User: The target is a MIP18 family-like domain-containing protein: MSELPSKEALLEALKVVKDPEIPVNVVDLGLIYRLEVKEGGEVDIDMTLTSMGCPVQDMIQADAELACVQVEGVKKVNVEFVWSPPWSPAKMSEDGKKQMRMFGFNF
The starting minibinder is: SSREYRRFVRLMEKALRSGDEGFERLLEEFGPSELGSYIYYYRHLNPNLSPEERERIENFWIRVAKRKFLRQ

Predicted starting complex, target first:
Amino acid sequence: MSELPSKEALLEALKVVKDPEIPVNVVDLGLIYRLEVKEGGEVDIDMTLTSMGCPVQDMIQADAELACVQVEGVKKVNVEFVWSPPWSPAKMSEDGKKQMRMFGFNF
Amino acid sequence: SSREYRRFVRLMEKALRSGDEGFERLLEEFGPSELGSYIYYYRHLNPNLSPEERERIENFWIRVAKRKFLRQ
């Protein structure tokens, strides 16, 4: 059995976190720019939001870290917000685009 | 501010009990970005919401997002 956490399990765990301005999970919105599993079970995540200056940013960071730390093999989670490149709807997964179209957005 | 958030909570609780009129009042009283943040915070602080309440809040959250991005 691998002692390192699965990247796929980490991405699945992150789906509990939603963007506050577009209420779709951060994975399907394409807000996860980097996910790196390091030796020893430390996980680095670069993520963004659909807009800057969100007043609940610290809470979103904590939610993402809490979700990931529950994945088997995770020892430490570091979430960092990044703003370059700026997010665009083109970064959404096919599931994210489908959900947005069902909500009535034109993408 | 905590005063504005408490006003949001009072209106949200009314909306969850009485429906469309309460949600219309929320749209009148707050901007879309404020509402998105307050909804996020409310869901985080109220883990015991019923499935019906969660669905109503999520439908409203989608409506708030549409007003911000489809306001033309």
């Amino acid at each position: 059995m691998s002692e390192l956490p699965s990247k796929e399990a980490l991405l699945e765990a992150l789906k509990v976190v939603k963007d506050p301005e577009i209420p779709v999970n951060v994975v399907d919105l394409g807000l996860i720019y980097r996910l790196e599993v390091k030796e020893g079970g430390e996980v680095d995540i670069d993520m963004t939001l659909t807009s800057m200056g969100c007043p609940v940013q610290d809470m979103i960071q904590a939610d993402a870290e809490l979700a990931c730390v529950q994945v088997e093999g995770v020892k430490k989670v570091n979430v960092e917000f990044v703003w370059s490149p700026p997010w665009s709807p083109a970064k959404m997964s096919e599931d994210g685009k489908k959900q947005m179209r069902m909500f009535g957005f034109n993408f | 501010s905590s005063r504005e958030y408490r006003r949001f909570v009072r209106l949200m609780e009314k909306a969850l009990r009485s429906g469309d009129e309460g949600f219309e009042r929320l749209l009148e009283e707050f901007g879309p970005s404020e509402l998105g943040s307050y909804i996020y915070y409310y869901r985080h602080l109220n883990p015991n919401l019923s499935p019906e309440e969660r669905e109503r809040i999520e439908n409203f959250w989608i409506r708030v997002a549409k007003r911000k991005f489809l306001r033309q």
Where do they meet?

Model: Binder helices 3 and 4 lie against the target's K18 to P23 loop, its P55 to D63 stretch, and a patch around its F103 and F105. All structures and binding effects here are inferred by computation, not observed. Each design is compared with the template, the best one so far.

User: If we introduce I to K at position 62, should we expect improvement?

Model: No, expect a decline. Both side chains reach from helix 4 to target F103, but charged lysine probably suits that aromatic surface less well.

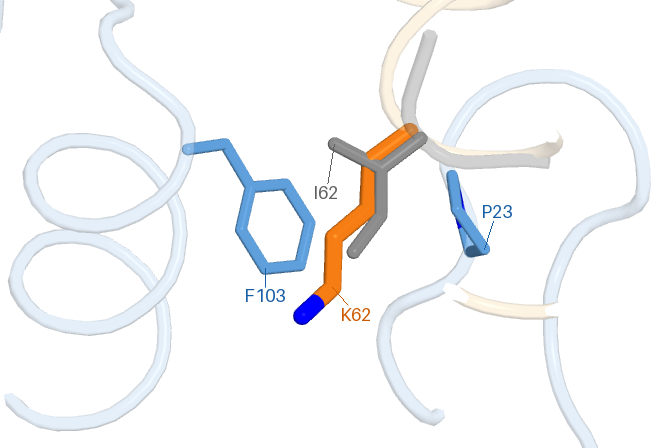
I to K at position 62, old side chain gray and new orange, with target P23 and F103 in blue. The close-ups each come from a single predicted structure, whose polar contacts are dashed; some don't hold up in repeat predictions, and the text doesn't count them.

User: Would F to N at position 69 make a stronger or weaker candidate?

Model: Weaker, by prediction. The helix 4 phenylalanine rests on target I22 and F105, while the smaller, polar asparagine keeps only F105. Helix 3 also loses contacts with target E21 and P55.

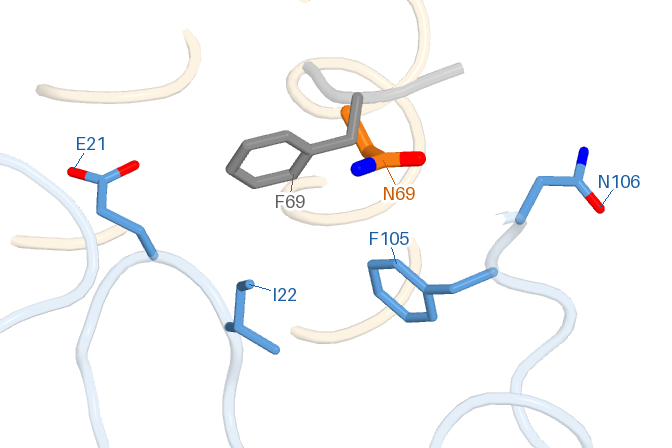
F to N at position 69, with target I22 and F105.

User: Is K to Y at position 66 predicted to give a stronger binder?

Model: No, it is predicted to be weaker. Tyrosine stays against target G104 and F105 but loses lysine's hydrogen bond to the F103 backbone. The rigid ring may fit this spot poorly.

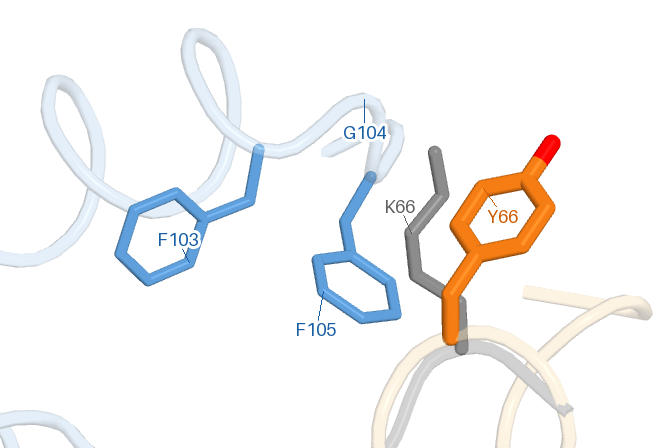
K to Y at position 66, with target F103, G104 and F105.

User: Which way, if any, would R to E at position 10 plus L to E at position 45 move binding?

Model: Upward, as computed, so this becomes the template. Neither position, in helices 1 and 3 respectively, steadily touches the target before or after. Binder S37 gains contact with target V56, but the cause is unclear, and neither substitution can be credited alone.

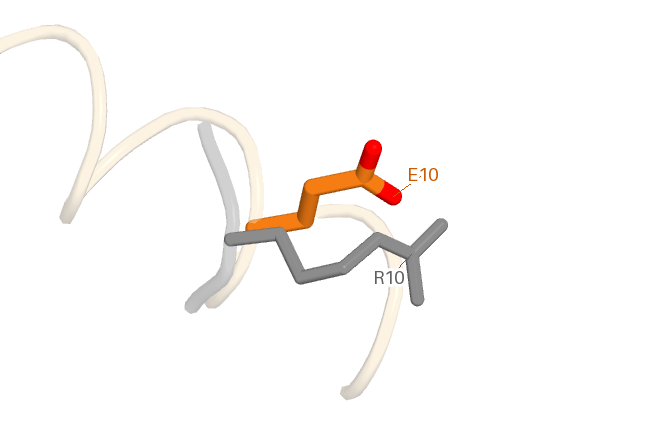
R to E at position 10, with no target residue near enough to draw.

User: Is weaker binding expected from K to L at position 68?

Model: Yes, weaker binding is predicted. Leucine still touches target E21 from helix 4 but cannot form lysine's salt bridge, suggesting that the charge pairing matters.

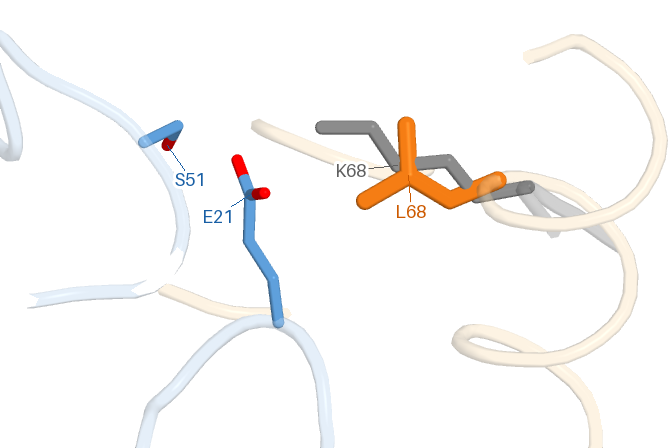
K to L at position 68, with target E21 and S51.

User: Where does G to T at position 36 plus H to W at position 44 stand?

Model: Behind the template, by prediction. In helix 3, threonine, like glycine, only grazes the target loop, while tryptophan keeps histidine's contact with target M59 and hydrogen bond to D63. Binder S33 and S37 lose contacts, so added bulk at either position may shift the helix.

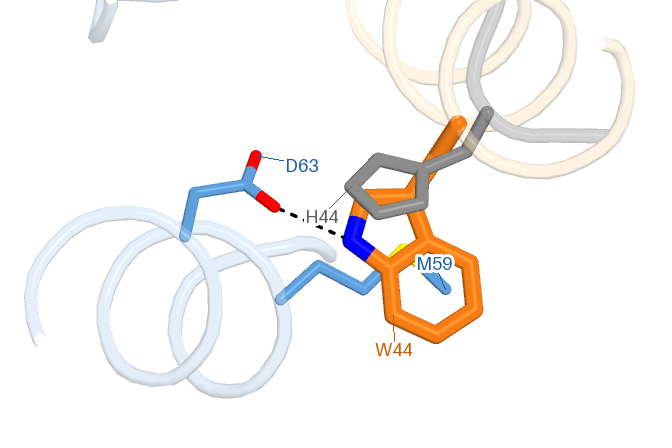
H to W at position 44, with target M59 and D63.

User: Should we expect G to Y at position 36 to improve the binder?

Model: No, expect a decline. Tyrosine settles against target P20 and hydrogen-bonds to E21, but binder S33 and K68 each give up an interaction with E21. The ring seems to displace existing partners.

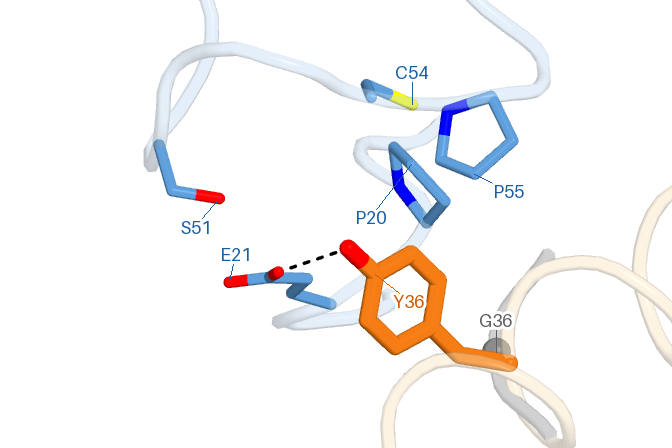
G to Y at position 36, with target P20, E21 and P55.

User: Is the candidate stronger or weaker with K to Y at position 68?

Model: Weaker, the prediction suggests. A hydrogen bond replaces the salt bridge to target E21, and new contacts elsewhere with target P23 and F107 apparently fail to compensate. As with leucine, the missing charge is the likely cost.

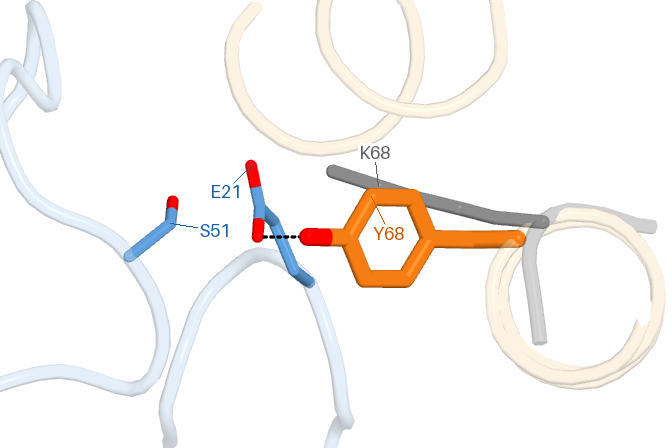
K to Y at position 68, with target E21 and S51.

User: Is the design with K to L at position 66 expected to be a stronger binder?

Model: No, it is predicted to bind about as well, and the template keeps lysine. Leucine lies against target G104 and F105 without the hydrogen bond to F103. That bond therefore looks dispensable, and tyrosine's decline may instead reflect shape.

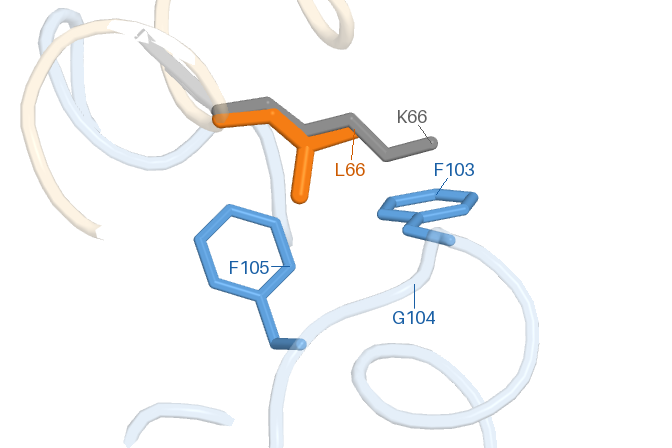
K to L at position 66, with target F103, G104 and F105.

User: In what direction would Y to L at position 40 move binding?

Model: Sharply downward, by prediction. Tyrosine extends from helix 3 into a hydrophobic patch of target P20, V56, M59 and I60, and hydrogen-bonds to D63. Leucine lacks its reach and hydroxyl, perhaps why this design cannot be placed reliably on the target.

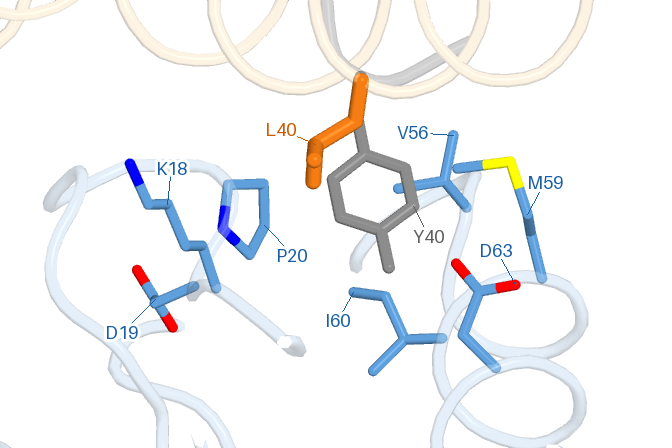
Y to L at position 40, with target P20, V56, M59, I60 and D63.

User: Would one anticipate a loss from L to S at position 70?

Model: No, comparable binding is expected, and the template stays unchanged. This loop leucine only brushes target G104 and F105, so little seems lost when serine makes no lasting contact.

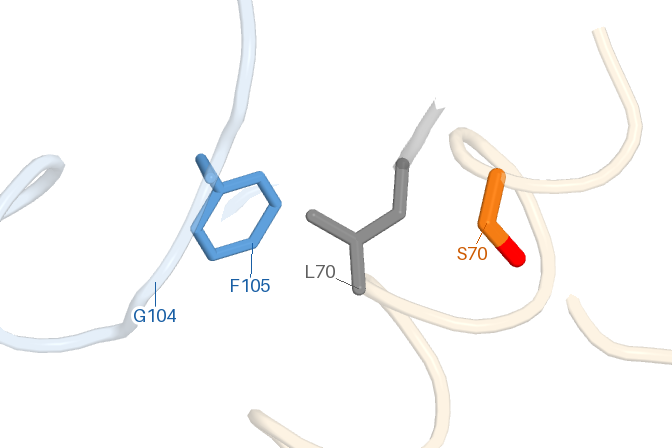
L to S at position 70, with target G104 and F105.

User: Where does Y to W at position 40 plus I to L at position 62 stand?

Model: Behind the template, as modelled. Tryptophan covers tyrosine's patch but hydrogen-bonds to the target's K18 backbone instead of D63. Leucine keeps target F103 and adds F105, while binder S37 loses target V56. Either substitution could be responsible.

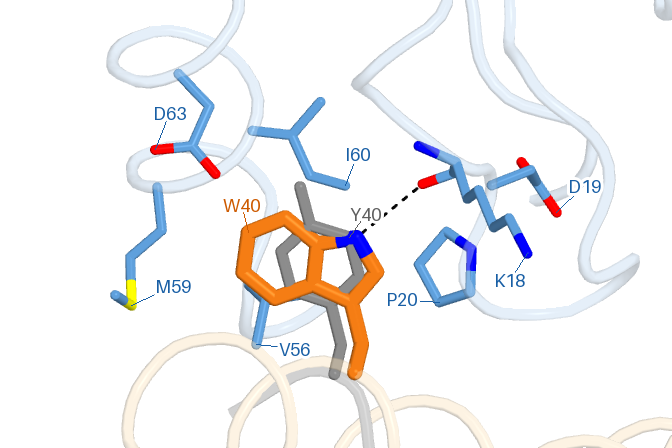
Y to W at position 40, with target K18, P20, M59 and D63.

User: If we introduce Y to R at position 41, should we expect improvement?

Model: Yes, improvement is expected, and this becomes the template. Both residues lean from helix 3 onto target M59, so the contacts do not explain the gain.

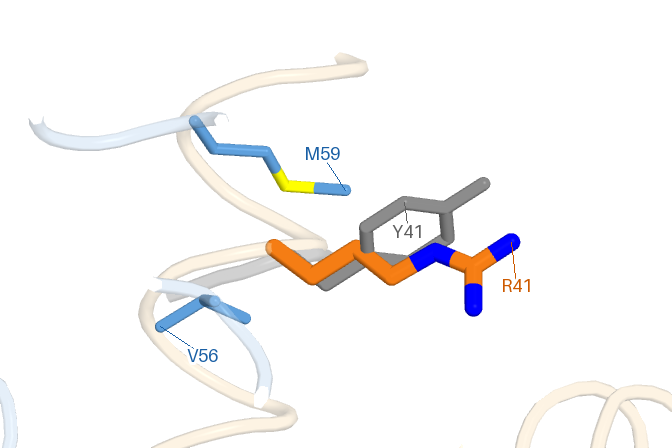
Y to R at position 41, with target V56 and M59.

User: Would W to R at position 61 plus K to R at position 66 be stronger or weaker?

Model: Far weaker, by prediction. The helix 4 tryptophan lies across target K18, P20 and P23 and hydrogen-bonds to the P20 backbone, whereas arginine merely skims that loop. Position 66 keeps its contacts, making the lost ring the likelier cause, though it is not isolated.

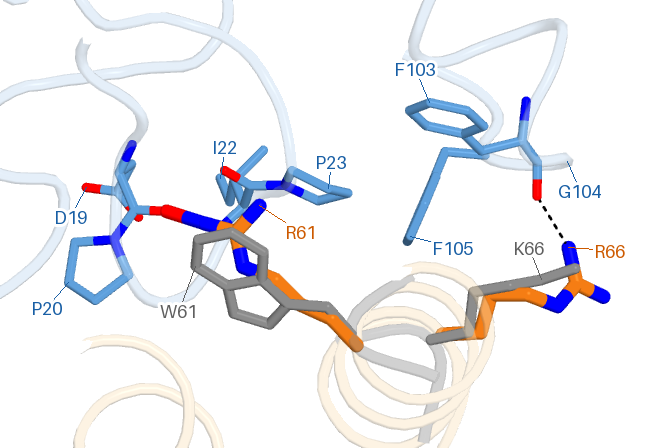
W to R at position 61 and K to R at position 66, with target P20, P23, F103 and F105.

User: Is Y to R at position 40 plus K to E at position 68 predicted to give a stronger binder?

Model: No, it is predicted to be far weaker, with no dependable bound arrangement. Plausibly, arginine suits tyrosine's hydrophobic patch poorly, and glutamate repels target E21, lysine's former partner. Their effects cannot be separated.

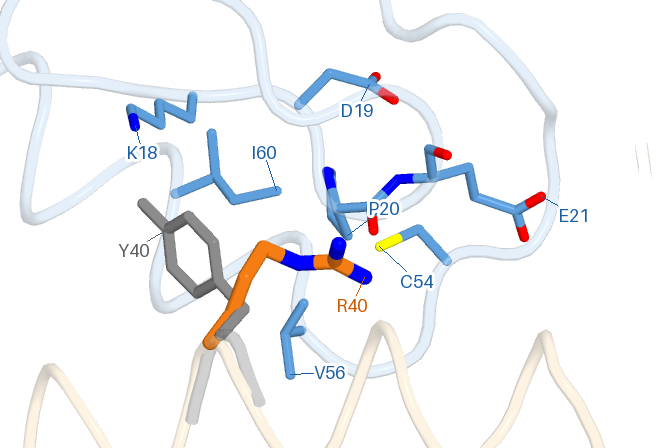
Y to R at position 40, overlaid on the template's pose, with target P20, V56 and I60.

User: Which way would W to R at position 61 plus I to V at position 62 move binding?

Model: Steeply downward, as computed. Arginine hydrogen-bonds to the target backbone at D19 and I22, but loses tryptophan's hold on P20 and brings positive charge near K18. Valine keeps target F103 and adds P23. Suspicion again falls on position 61, without proof.

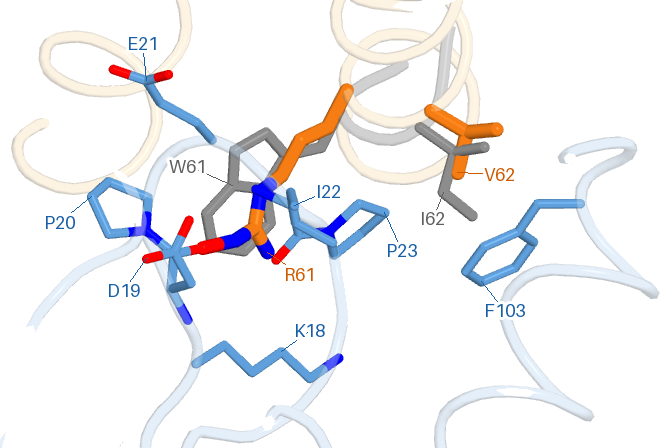
W to R at position 61 and I to V at position 62, with target K18, P20, P23 and F103.

User: Is weaker binding expected from A to M at position 65?

Model: No, better binding is predicted, and this becomes the template. Alanine scarcely reaches the target from helix 4, while methionine nestles among target I22, P23, M100, F103 and F105. Filling this hydrophobic hollow seems to outweigh some packing lost by binder K66, K68 and F69.

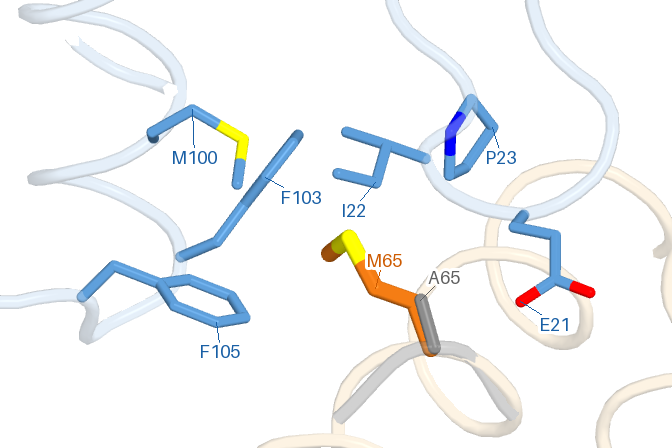
A to M at position 65, with target I22, P23, M100, F103 and F105.

User: Where does R to V at position 41 stand?

Model: Behind the template, by prediction. Valine still meets target M59, but binder S37 loses target P55. A short, beta-branched side chain may suit this helical position less well.

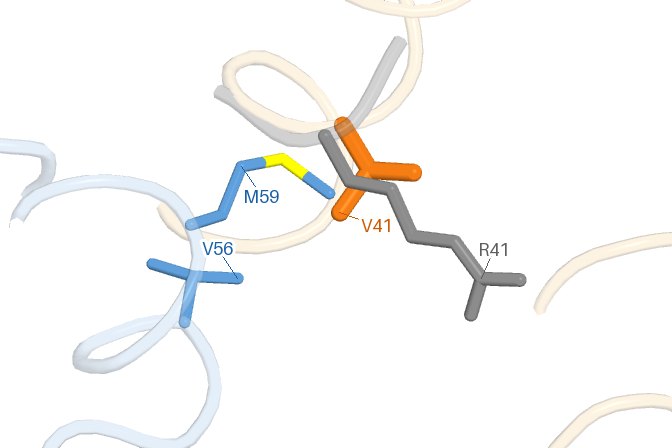
R to V at position 41, with target V56 and M59.

User: Which design is best overall?

Model: The one carrying E10, E45, R41 and M65, predicted to bind far better than the start, with a confidently modelled interface: SSREYRRFVELMEKALRSGDEGFERLLEEFGPSELGSYIYRYRHENPNLSPEERERIENFWIRVMKRKFLRQ

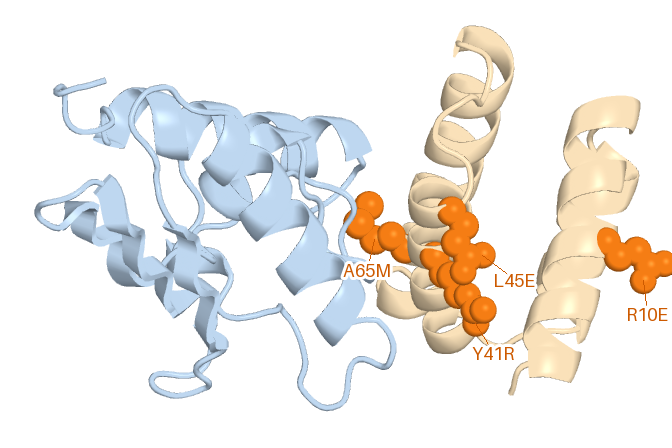
The final complex, target pale blue and binder pale orange, with substituted side chains as orange spheres.

User: What does this target want from a binder?

Model: The predictions favor aromatic anchors that also hydrogen-bond: binder Y40 in the hydrophobic patch beside target D63, and probably W61 across target P20 and P23. They favor hydrophobic side chains facing target F103 and F105, namely binder I62, F69 and the long, flexible M65, plus a positive charge at 68 to pair with target E21.

Arginine is preferred to tyrosine or valine at binder position 41, and E10 with E45 helps as a pair, for unclear reasons. Position 70 tolerates serine, and 66 tolerates leucine, though tyrosine fares worse there.

The predictions argue against crowding binder position 36, putting lysine at 62 or asparagine at 69, removing the positive charge at 68 and, above all, giving up the rings at 40 and 61.